# Redesigning an antibody Fv against a helix-turn-helix domain

The target was a DNA binding HTH domain-containing protein from a Gammaproteobacteria bacterium.

Target sequence: MSKVVPPVPTVAEFPINFKQSVQDYEVGLIKNALAASQFNQKKTAEALGVTYHQLRGLLKKYDLLDND

Starting Fv, numbered sequentially along each chain: VH: EVQLVESGAEVKKPGASVKVSCKASGYTFTDYEIHWVRQAPGQRLEWMGWIVPEGDTKKYSQKFQDRVTITRDTSASTAYMELSSLRSEDTAIYYCARFPYYDGDPNPPPDAYGQVYWGQGTLVTVSS VL: QSALTQPASVSGSPGQSITISCTGTSSNIGGDYYVSWFQQHPGKAPKLMLYDDSNRPSGVSSRFSGSKSGNTASLTISGLQAEDEADYYCSSEASGNTDVFGGGTKLTVL

Backbone model:
Amino acid sequence: MSKVVPPVPTVAEFPINFKQSVQDYEVGLIKNALAASQFNQKKTAEALGVTYHQLRGLLKKYDLLDND
Amino acid sequence: EVQLVESGAEVKKPGASVKVSCKASGYTFTDYEIHWVRQAPGQRLEWMGWIVPEGDTKKYSQKFQDRVTITRDTSASTAYMELSSLRSEDTAIYYCARFPYYDGDPNPPPDAYGQVYWGQGTLVTVSS
Amino acid sequence: QSALTQPASVSGSPGQSITISCTGTSSNIGGDYYVSWFQQHPGKAPKLMLYDDSNRPSGVSSRFSGSKSGNTASLTISGLQAEDEADYYCSSEASGNTDVFGGGTKLTVL
């Protein structure tokens, strides 16, 4: 029987900022979903598997629209 | 019980600044966003801006963005709105309001998005 | 961003139904952003009557209902009562994470 070899975890360079690293990943997902959805916020929420209100909160939290 | 208590009425001269405070109680201050909305006598409501609990992120109405500053002090559970270069047209009641904020929790309460609470309003009068 | 347009006034008799319109643009209502409705009695802070186009907060009478089609949202009050005499404001979320209010509608109960 063949086995699928699990991917080897990438070794990070420590120390890291754990909170920032998680936030960066979350922002990346949101930006990709926005682009894929042509910046339609309800479609973006569907693509991310979150509610529209959850997405609006995340967009505010990370200031991802109307950049300073 | 949720309460937003605003600072007292102010009388200002044109060109001055005003800073209105909004002290929150009865909930976890860092879980909700605060909006500022004003209403001149006999006029419509005008949205001025919001501040969210994460990172002090703010958004202002284009009408006010050059003159308004919204801040908060989480240790005092208090939000602030400062309006500079006051004009007579700025005579209004200034409201703070608590609006729902959701930052990723998958299971909000059933009526979470209907939970909007208002301060009593602060009258700011600008006269020479 | 654009202001939302409401009629300046509407009137009705006790027991009747009335509808208040709120018309926006593609950057707010027409982009399928959520609409809220607020009631304001004289000298009082606004009170949320509807959110997410048509949802009632706990404690708001089922006589209040909302709908949205295209650029226009509507508030309908059935079984009109004297206590319903107030100003009514619509608001909409907008594409830039800002919010906009309508000009308000004075409801008179005759």

Every structure and binding outcome here was predicted by computation, and none was measured.

## 1. Heavy-chain P108->Y + light-chain N97->F

Relative to the starting Fv, the first reference, these changes were predicted to favor complex formation. In CDR-L3, N97 had hydrogen-bonded to target R56 and rested against K60. F97 gave up that bond but lay across target R56, L59, K60 and L65, where leucines and the hydrocarbon stems of basic side chains plausibly suited a nonpolar ring.

Heavy-chain position 108, in CDR-H3, made no consistent contact before or after, so F97 was the likelier contributor, though it was not tested alone. This design became the reference.

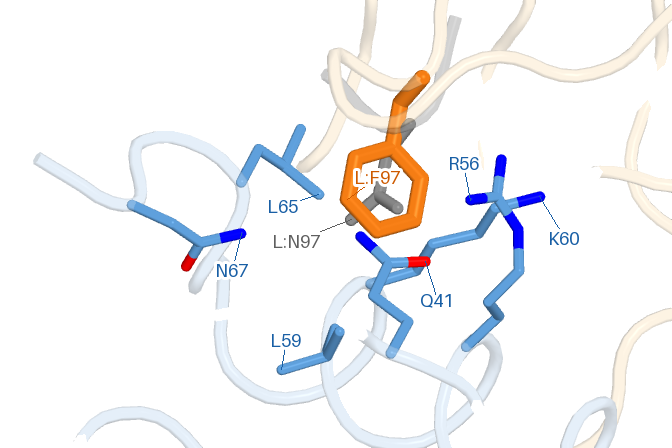
Light-chain N97->F, with the old side chain gray, the new one orange, and target residues including R56, L59, K60 and L65 blue. Each close-up shows one of several predicted models, with close polar atoms joined by dashes; the description keeps to bonds found in a majority of the models.

## 2. Heavy-chain E33->Y + Y113->L

This pair was predicted to be strongly unfavorable for binding. In CDR-H1, Y33 still touched target K60 but could not replace the glutamate's salt bridge to it. In CDR-H3, L113 lost the tyrosine's contact with target H53. Either loss could have mattered, and new light-chain hydrogen bonds to target D68 apparently did not compensate. The reference stood.

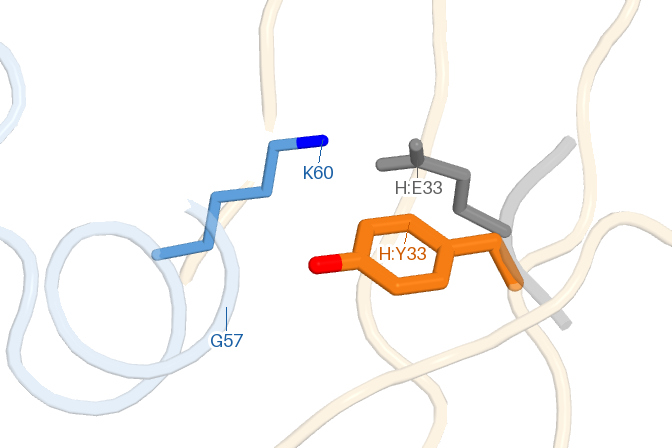
Heavy-chain E33->Y beside target G57 and K60.

## 3. Heavy-chain Y102->S + Y113->I

Consider next these CDR-H3 changes, which left predicted binding about the same. Both tyrosines had leaned on target H53. I113 kept that contact, while the small S102 only grazed target H53 and Q54, and the heavy-chain D105 backbone gained a hydrogen bond to Q54. Neither ring seemed essential here, but the changes were not carried forward.

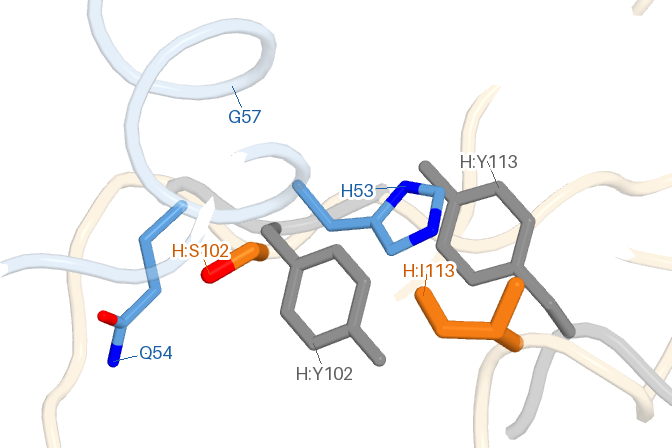
Heavy-chain Y102->S + Y113->I with target H53, Q54 and G57.

## 4. Light-chain Y33->H + F97->Y

When these changes were modeled, the complex was greatly destabilized. Y33, in CDR-L1, had only brushed the target, whereas F97 had covered the patch around target L59 and L65. The new design could not be placed reliably, so its contacts offered no explanation. A hydroxyl on a largely nonpolar patch was one possible cost. Neither change was kept.

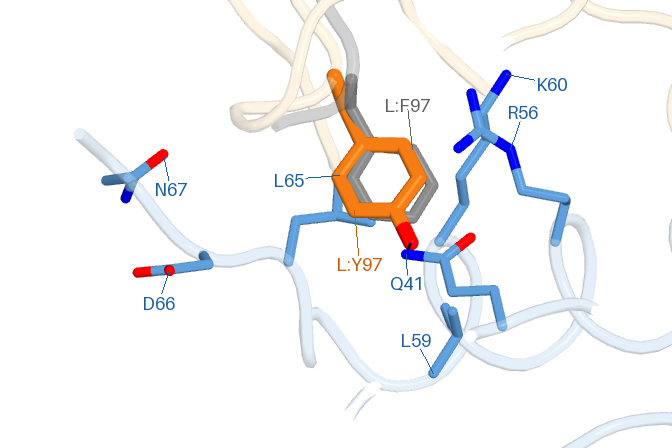
Light-chain F97->Y among target residues including R56, L59, K60 and L65.

## 5. Heavy-chain Y101->K + Y102->K + light-chain E93->D

With these changes, the Fv ranked far below the reference in predicted binding. Light-chain D93 preserved the hydrogen bond to target Y52 and the salt bridge to R56, and heavy-chain K102 still met target H53. Heavy-chain K101 lost the tyrosine's faint contacts with target G57, K60 and K61.

Such modest differences hardly explained the drop. Adding positive charge near an already basic helix may have been responsible. The reference was retained.

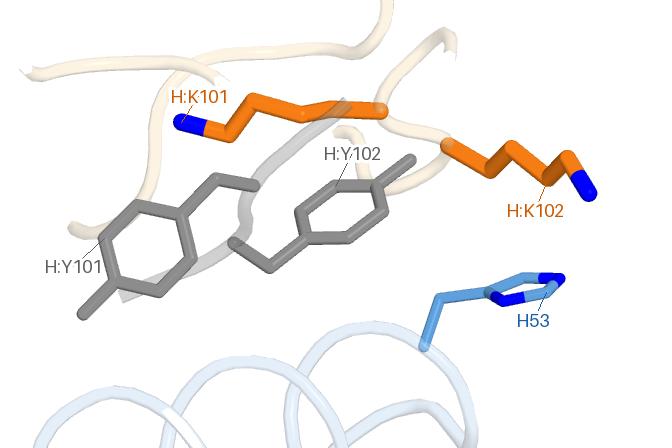
Heavy-chain Y101->K + Y102->K near target H53, with the old binder overlaid on the new pose.

## 6. Heavy-chain Y101->F + N107->G + G114->A

Compared with the reference, these CDR-H3 changes seemed to leave modeled complex formation unaffected. F101 settled against target G57, K60 and K61, which the tyrosine had only skimmed, while positions 107 and 114 still lacked lasting contacts. The hydroxyl at 101 therefore looked dispensable, although closer contact brought no evident gain. The reference did not change.

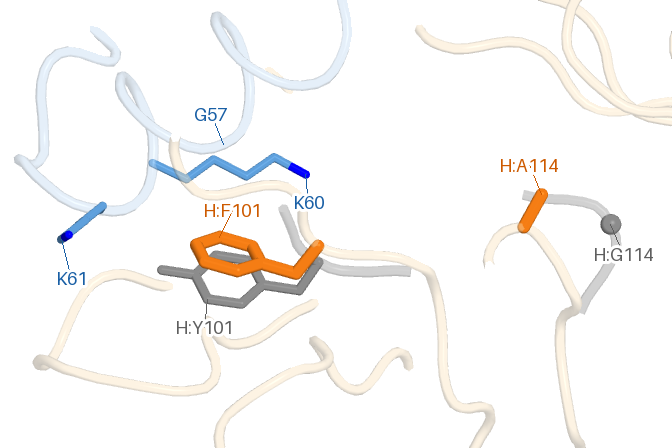
Heavy-chain Y101->F + G114->A with target G57, K60 and K61.

## 7. Light-chain D32->Y + S95->K

This pair was computed to be favorable for binding. In CDR-L1, D32 had held target K42 through a salt bridge and a backbone hydrogen bond. Y32 traded these for broader contact with target N40, K42 and Y52, suggesting that this site rewarded a large, flat surface.

In CDR-L3, S95 had scarcely reached the target, but K95 lay against target D68, where a positive charge should be comfortable. Light-chain E93 also lost its bond to target Y52 while gaining a backbone hydrogen bond to R56 and a salt bridge to K60. Credit could not be divided between the changes, and both entered the new reference.

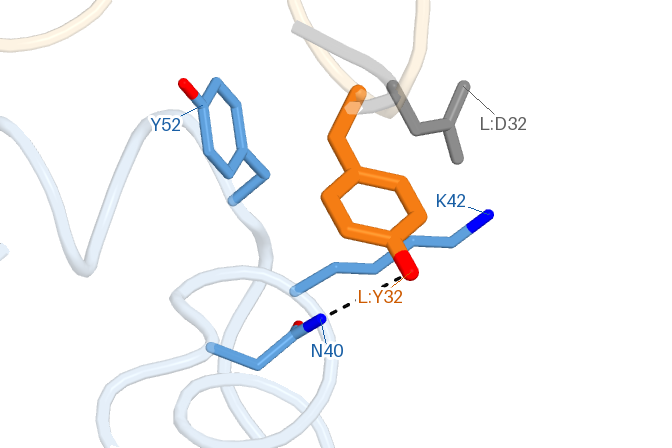
Light-chain D32->Y with target N40, K42 and Y52.

## 8. Light-chain D52->G + F97->Y

Now take this pair, which hurt predicted binding badly. D52, in CDR-L2, had touched and hydrogen-bonded to target H53, and glycine had no side chain to do so. Y97 again added a hydroxyl to the ring that had covered target L59 and L65. No trustworthy arrangement of the complex emerged, so both explanations remained conjecture. The design was set aside.

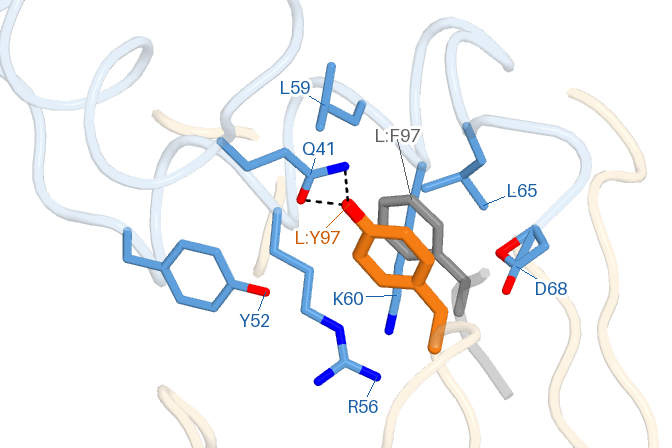
Light-chain F97->Y with target residues including R56, L59, K60 and L65.

## 9. Heavy-chain Y113->H + light-chain F97->Y

Modeling these changes gave a less stable complex. Heavy-chain H113 maintained contact with target H53. Light-chain Y97 hydrogen-bonded to target Q41 and still touched R56 and L65, but no longer L59 or K60. Satisfying the hydroxyl may have drawn the ring off part of its patch. Every design with Y97 fared worse, although each carried another change too. The reference stayed.

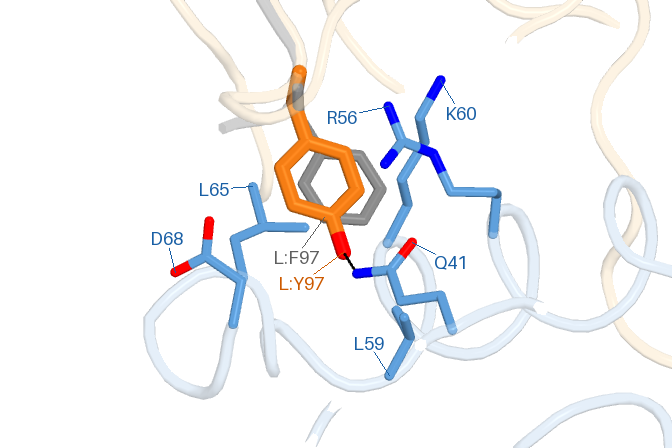
Light-chain F97->Y with target Q41, R56, L59, K60, L65 and D68.

## 10. Heavy-chain Y101->R + light-chain Y33->H

With this pair, the Fv was expected to bind far less well than the reference. Heavy-chain Y101 had rested on target K61, and R101 put a like charge beside that lysine. Repulsion would also fit the earlier result with heavy-chain K101. Light-chain H33 lost slight contacts with target Y52 and R56, so it may have shared the blame. New salt bridges elsewhere did not rescue the design, and it was dropped.

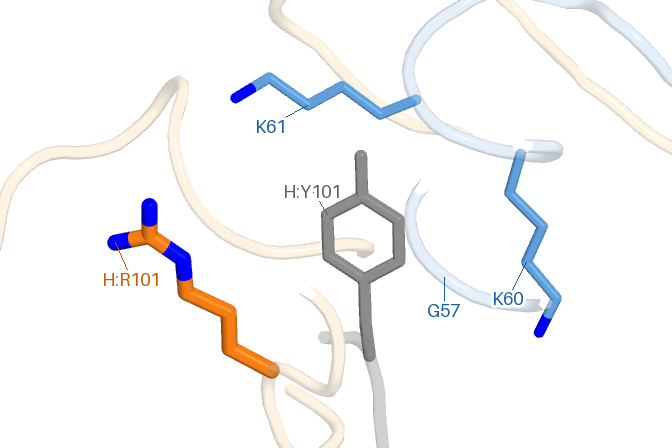
Heavy-chain Y101->R near target G57, K60 and K61.

## 11. Heavy-chain W50->I + light-chain K95->R + F97->I

Relative to the reference, these changes were predicted to strongly disfavor complex formation. W50, in CDR-H2, had covered target K60 and L65, whereas I50 hardly reached K60. Light-chain I97 retained only target L65 from the phenylalanine's patch.

Light-chain R95 gained a salt bridge to target D66 and backbone hydrogen bonds to Q41 and R56. These apparently could not make up for removing the broad aromatic surfaces around target K60. The reference held.

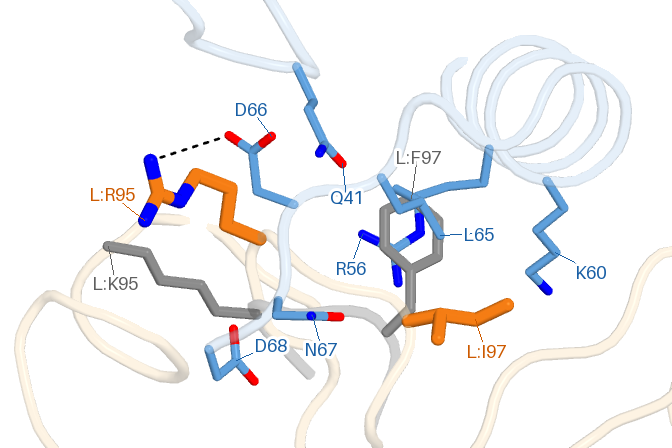
Light-chain K95->R + F97->I with target residues including R56, K60, L65 and D66.

## 12. Heavy-chain Y102->Q + light-chain Y32->H + Y34->S

This combination was unfavorable for predicted binding. Light-chain H32 kept target K42 and hydrogen-bonded to Y52 but lost N40. Light-chain Y34 had lain against target Y52 and H53, while S34 merely brushed H53. Heavy-chain Q102 kept target Q54 but lost L58. Since serine had been tolerated at 102 earlier, reduced coverage by CDR-L1 seemed the likelier cause. Nothing was carried forward.

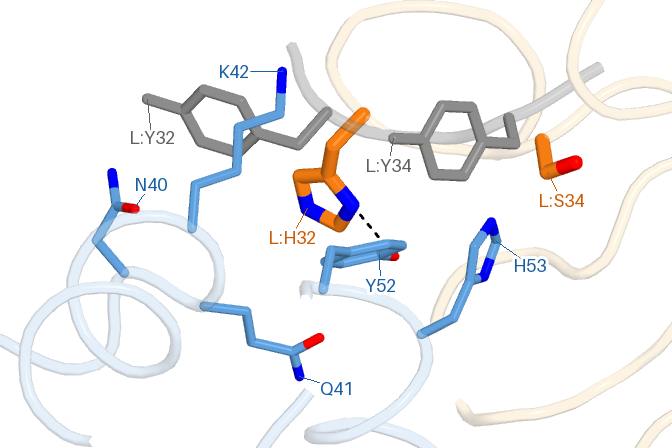
Light-chain Y32->H + Y34->S with target N40, Q41, K42, Y52 and H53.

## 13. Heavy-chain T57->N + light-chain Y32->Q + D52->K

Turn to this set, which sharply weakened predicted binding. Light-chain K52 lost the aspartate's hydrogen bond and contact with target H53, and light-chain Q32 no longer reached target N40. N57, in CDR-H2, added a hydrogen bond to the target K61 backbone but stopped resting against K60 and L65.

The CDR-L3 backbone also lost its bonds to target R56. With losses so widespread, no single change could be blamed, and the reference remained.

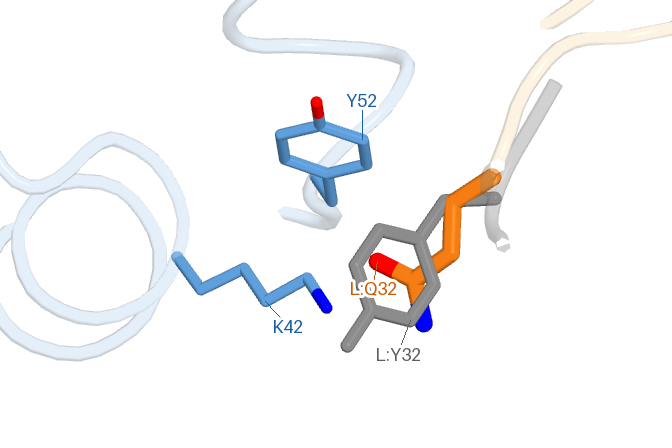
Light-chain Y32->Q beside target K42 and Y52, with the old binder overlaid on the new pose.

## 14. Heavy-chain Q115->M + light-chain Y32->G

With these changes, the design ranked below the reference as a predicted binder. Heavy-chain position 115 had no persistent contact in either form. Light-chain G32 lost all of the tyrosine's contacts, and the backbones of light-chain E93 and A94 let go of target R56. The ring may thus have helped seat the neighboring loop as well. Both changes were discarded.

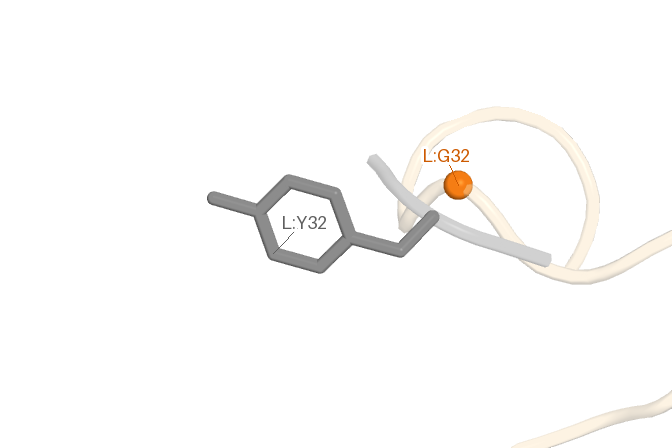
Light-chain Y32->G, with the old binder overlaid on the new pose and no target residue near enough to draw.

## 15. Heavy-chain G55->V + D103->P + G104->N

Against the reference, these changes appeared to favor complex formation in the model. In CDR-H3, the D103 backbone had hydrogen-bonded to target K61. P103 instead made a backbone bond to target Q54 and fitted against G57, L58 and K61. Its compact ring plausibly suited the space that a glycine leaves on a helix.

Both replaced glycines had offered little contact. Now heavy-chain N104 hydrogen-bonded to target K61, and V55 in CDR-H2 touched the same lysine. Heavy-chain Y108 also gained a hydrogen bond to target T51. The changes entered the new reference together, their separate contributions unknown.

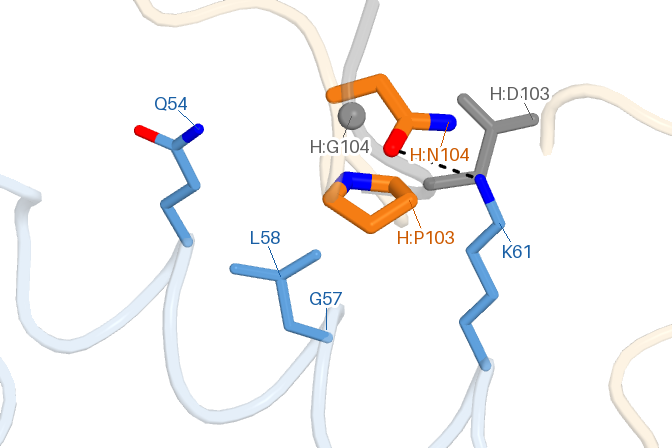
Heavy-chain D103->P + G104->N with target Q54, G57, L58 and K61.

## 16. Heavy-chain P103->I + light-chain Y32->L

When this pair was modeled, the complex was much less stable. Heavy-chain I103 retained only the contact with target G57, perhaps because the loop needed proline's constraint. Light-chain L32 touched target K42 and made a backbone hydrogen bond to Y52, but lost the tyrosine's contacts with N40 and Q41, including a bond to the Q41 backbone. Hydrophobicity alone apparently did not replace the shapes of these rings. The reference was kept.

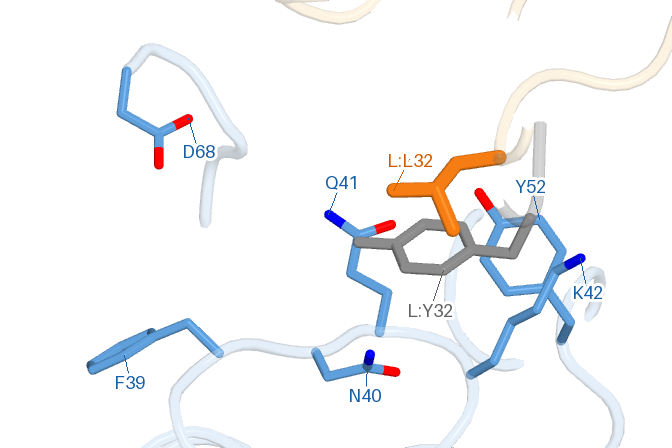
Light-chain Y32->L with target residues including N40, Q41, K42 and Y52.

## The final design and what the target wants

Design 15 was the best overall, with a confidently modeled interface and far better predicted binding than the starting Fv. It carried heavy-chain G55->V + D103->P + G104->N + P108->Y and light-chain D32->Y + S95->K + N97->F.

Final sequence: VH: EVQLVESGAEVKKPGASVKVSCKASGYTFTDYEIHWVRQAPGQRLEWMGWIVPEVDTKKYSQKFQDRVTITRDTSASTAYMELSSLRSEDTAIYYCARFPYYPNDPNYPPDAYGQVYWGQGTLVTVSS VL: QSALTQPASVSGSPGQSITISCTGTSSNIGGYYYVSWFQQHPGKAPKLMLYDDSNRPSGVSSRFSGSKSGNTASLTISGLQAEDEADYYCSSEAKGFTDVFGGGTKLTVL

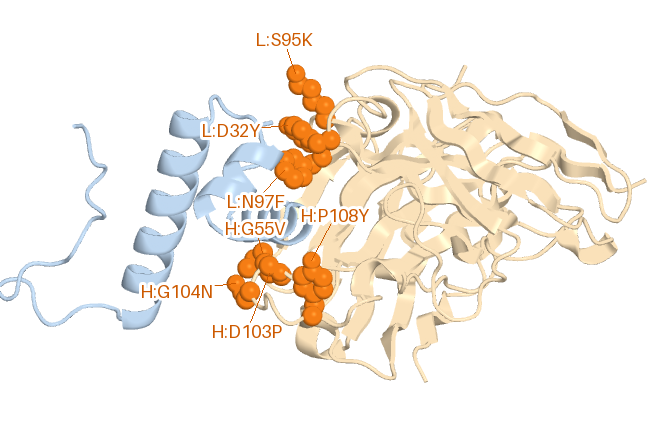
The final complex, with the target pale blue, the binder pale orange, and side chains that differ from the start as orange spheres.

Because changes always came in groups, preferences at single positions remained inferences. On the light chain, the predictions favored phenylalanine at 97 over target R56, L59, K60 and L65, and tyrosines at 32 and 34 around target K42, Y52 and H53. They also favored keeping light-chain D52 as a hydrogen-bond partner for target H53, and the CDR-L3 backbone bonded to target R56.

On the heavy chain, they favored acidic E33 and aromatic W50 at target K60, proline at 103 against target G57 and L58, and nonpolar V55 with polar N104 around target K61. Heavy-chain positions 102 and 113 tolerated some substitution.

The predictions argued against positive charge at heavy-chain 101, a hydroxyl on the ring at light-chain 97, histidine at light-chain 33, and smaller replacements for the main aromatic residues, even when new polar contacts formed in exchange.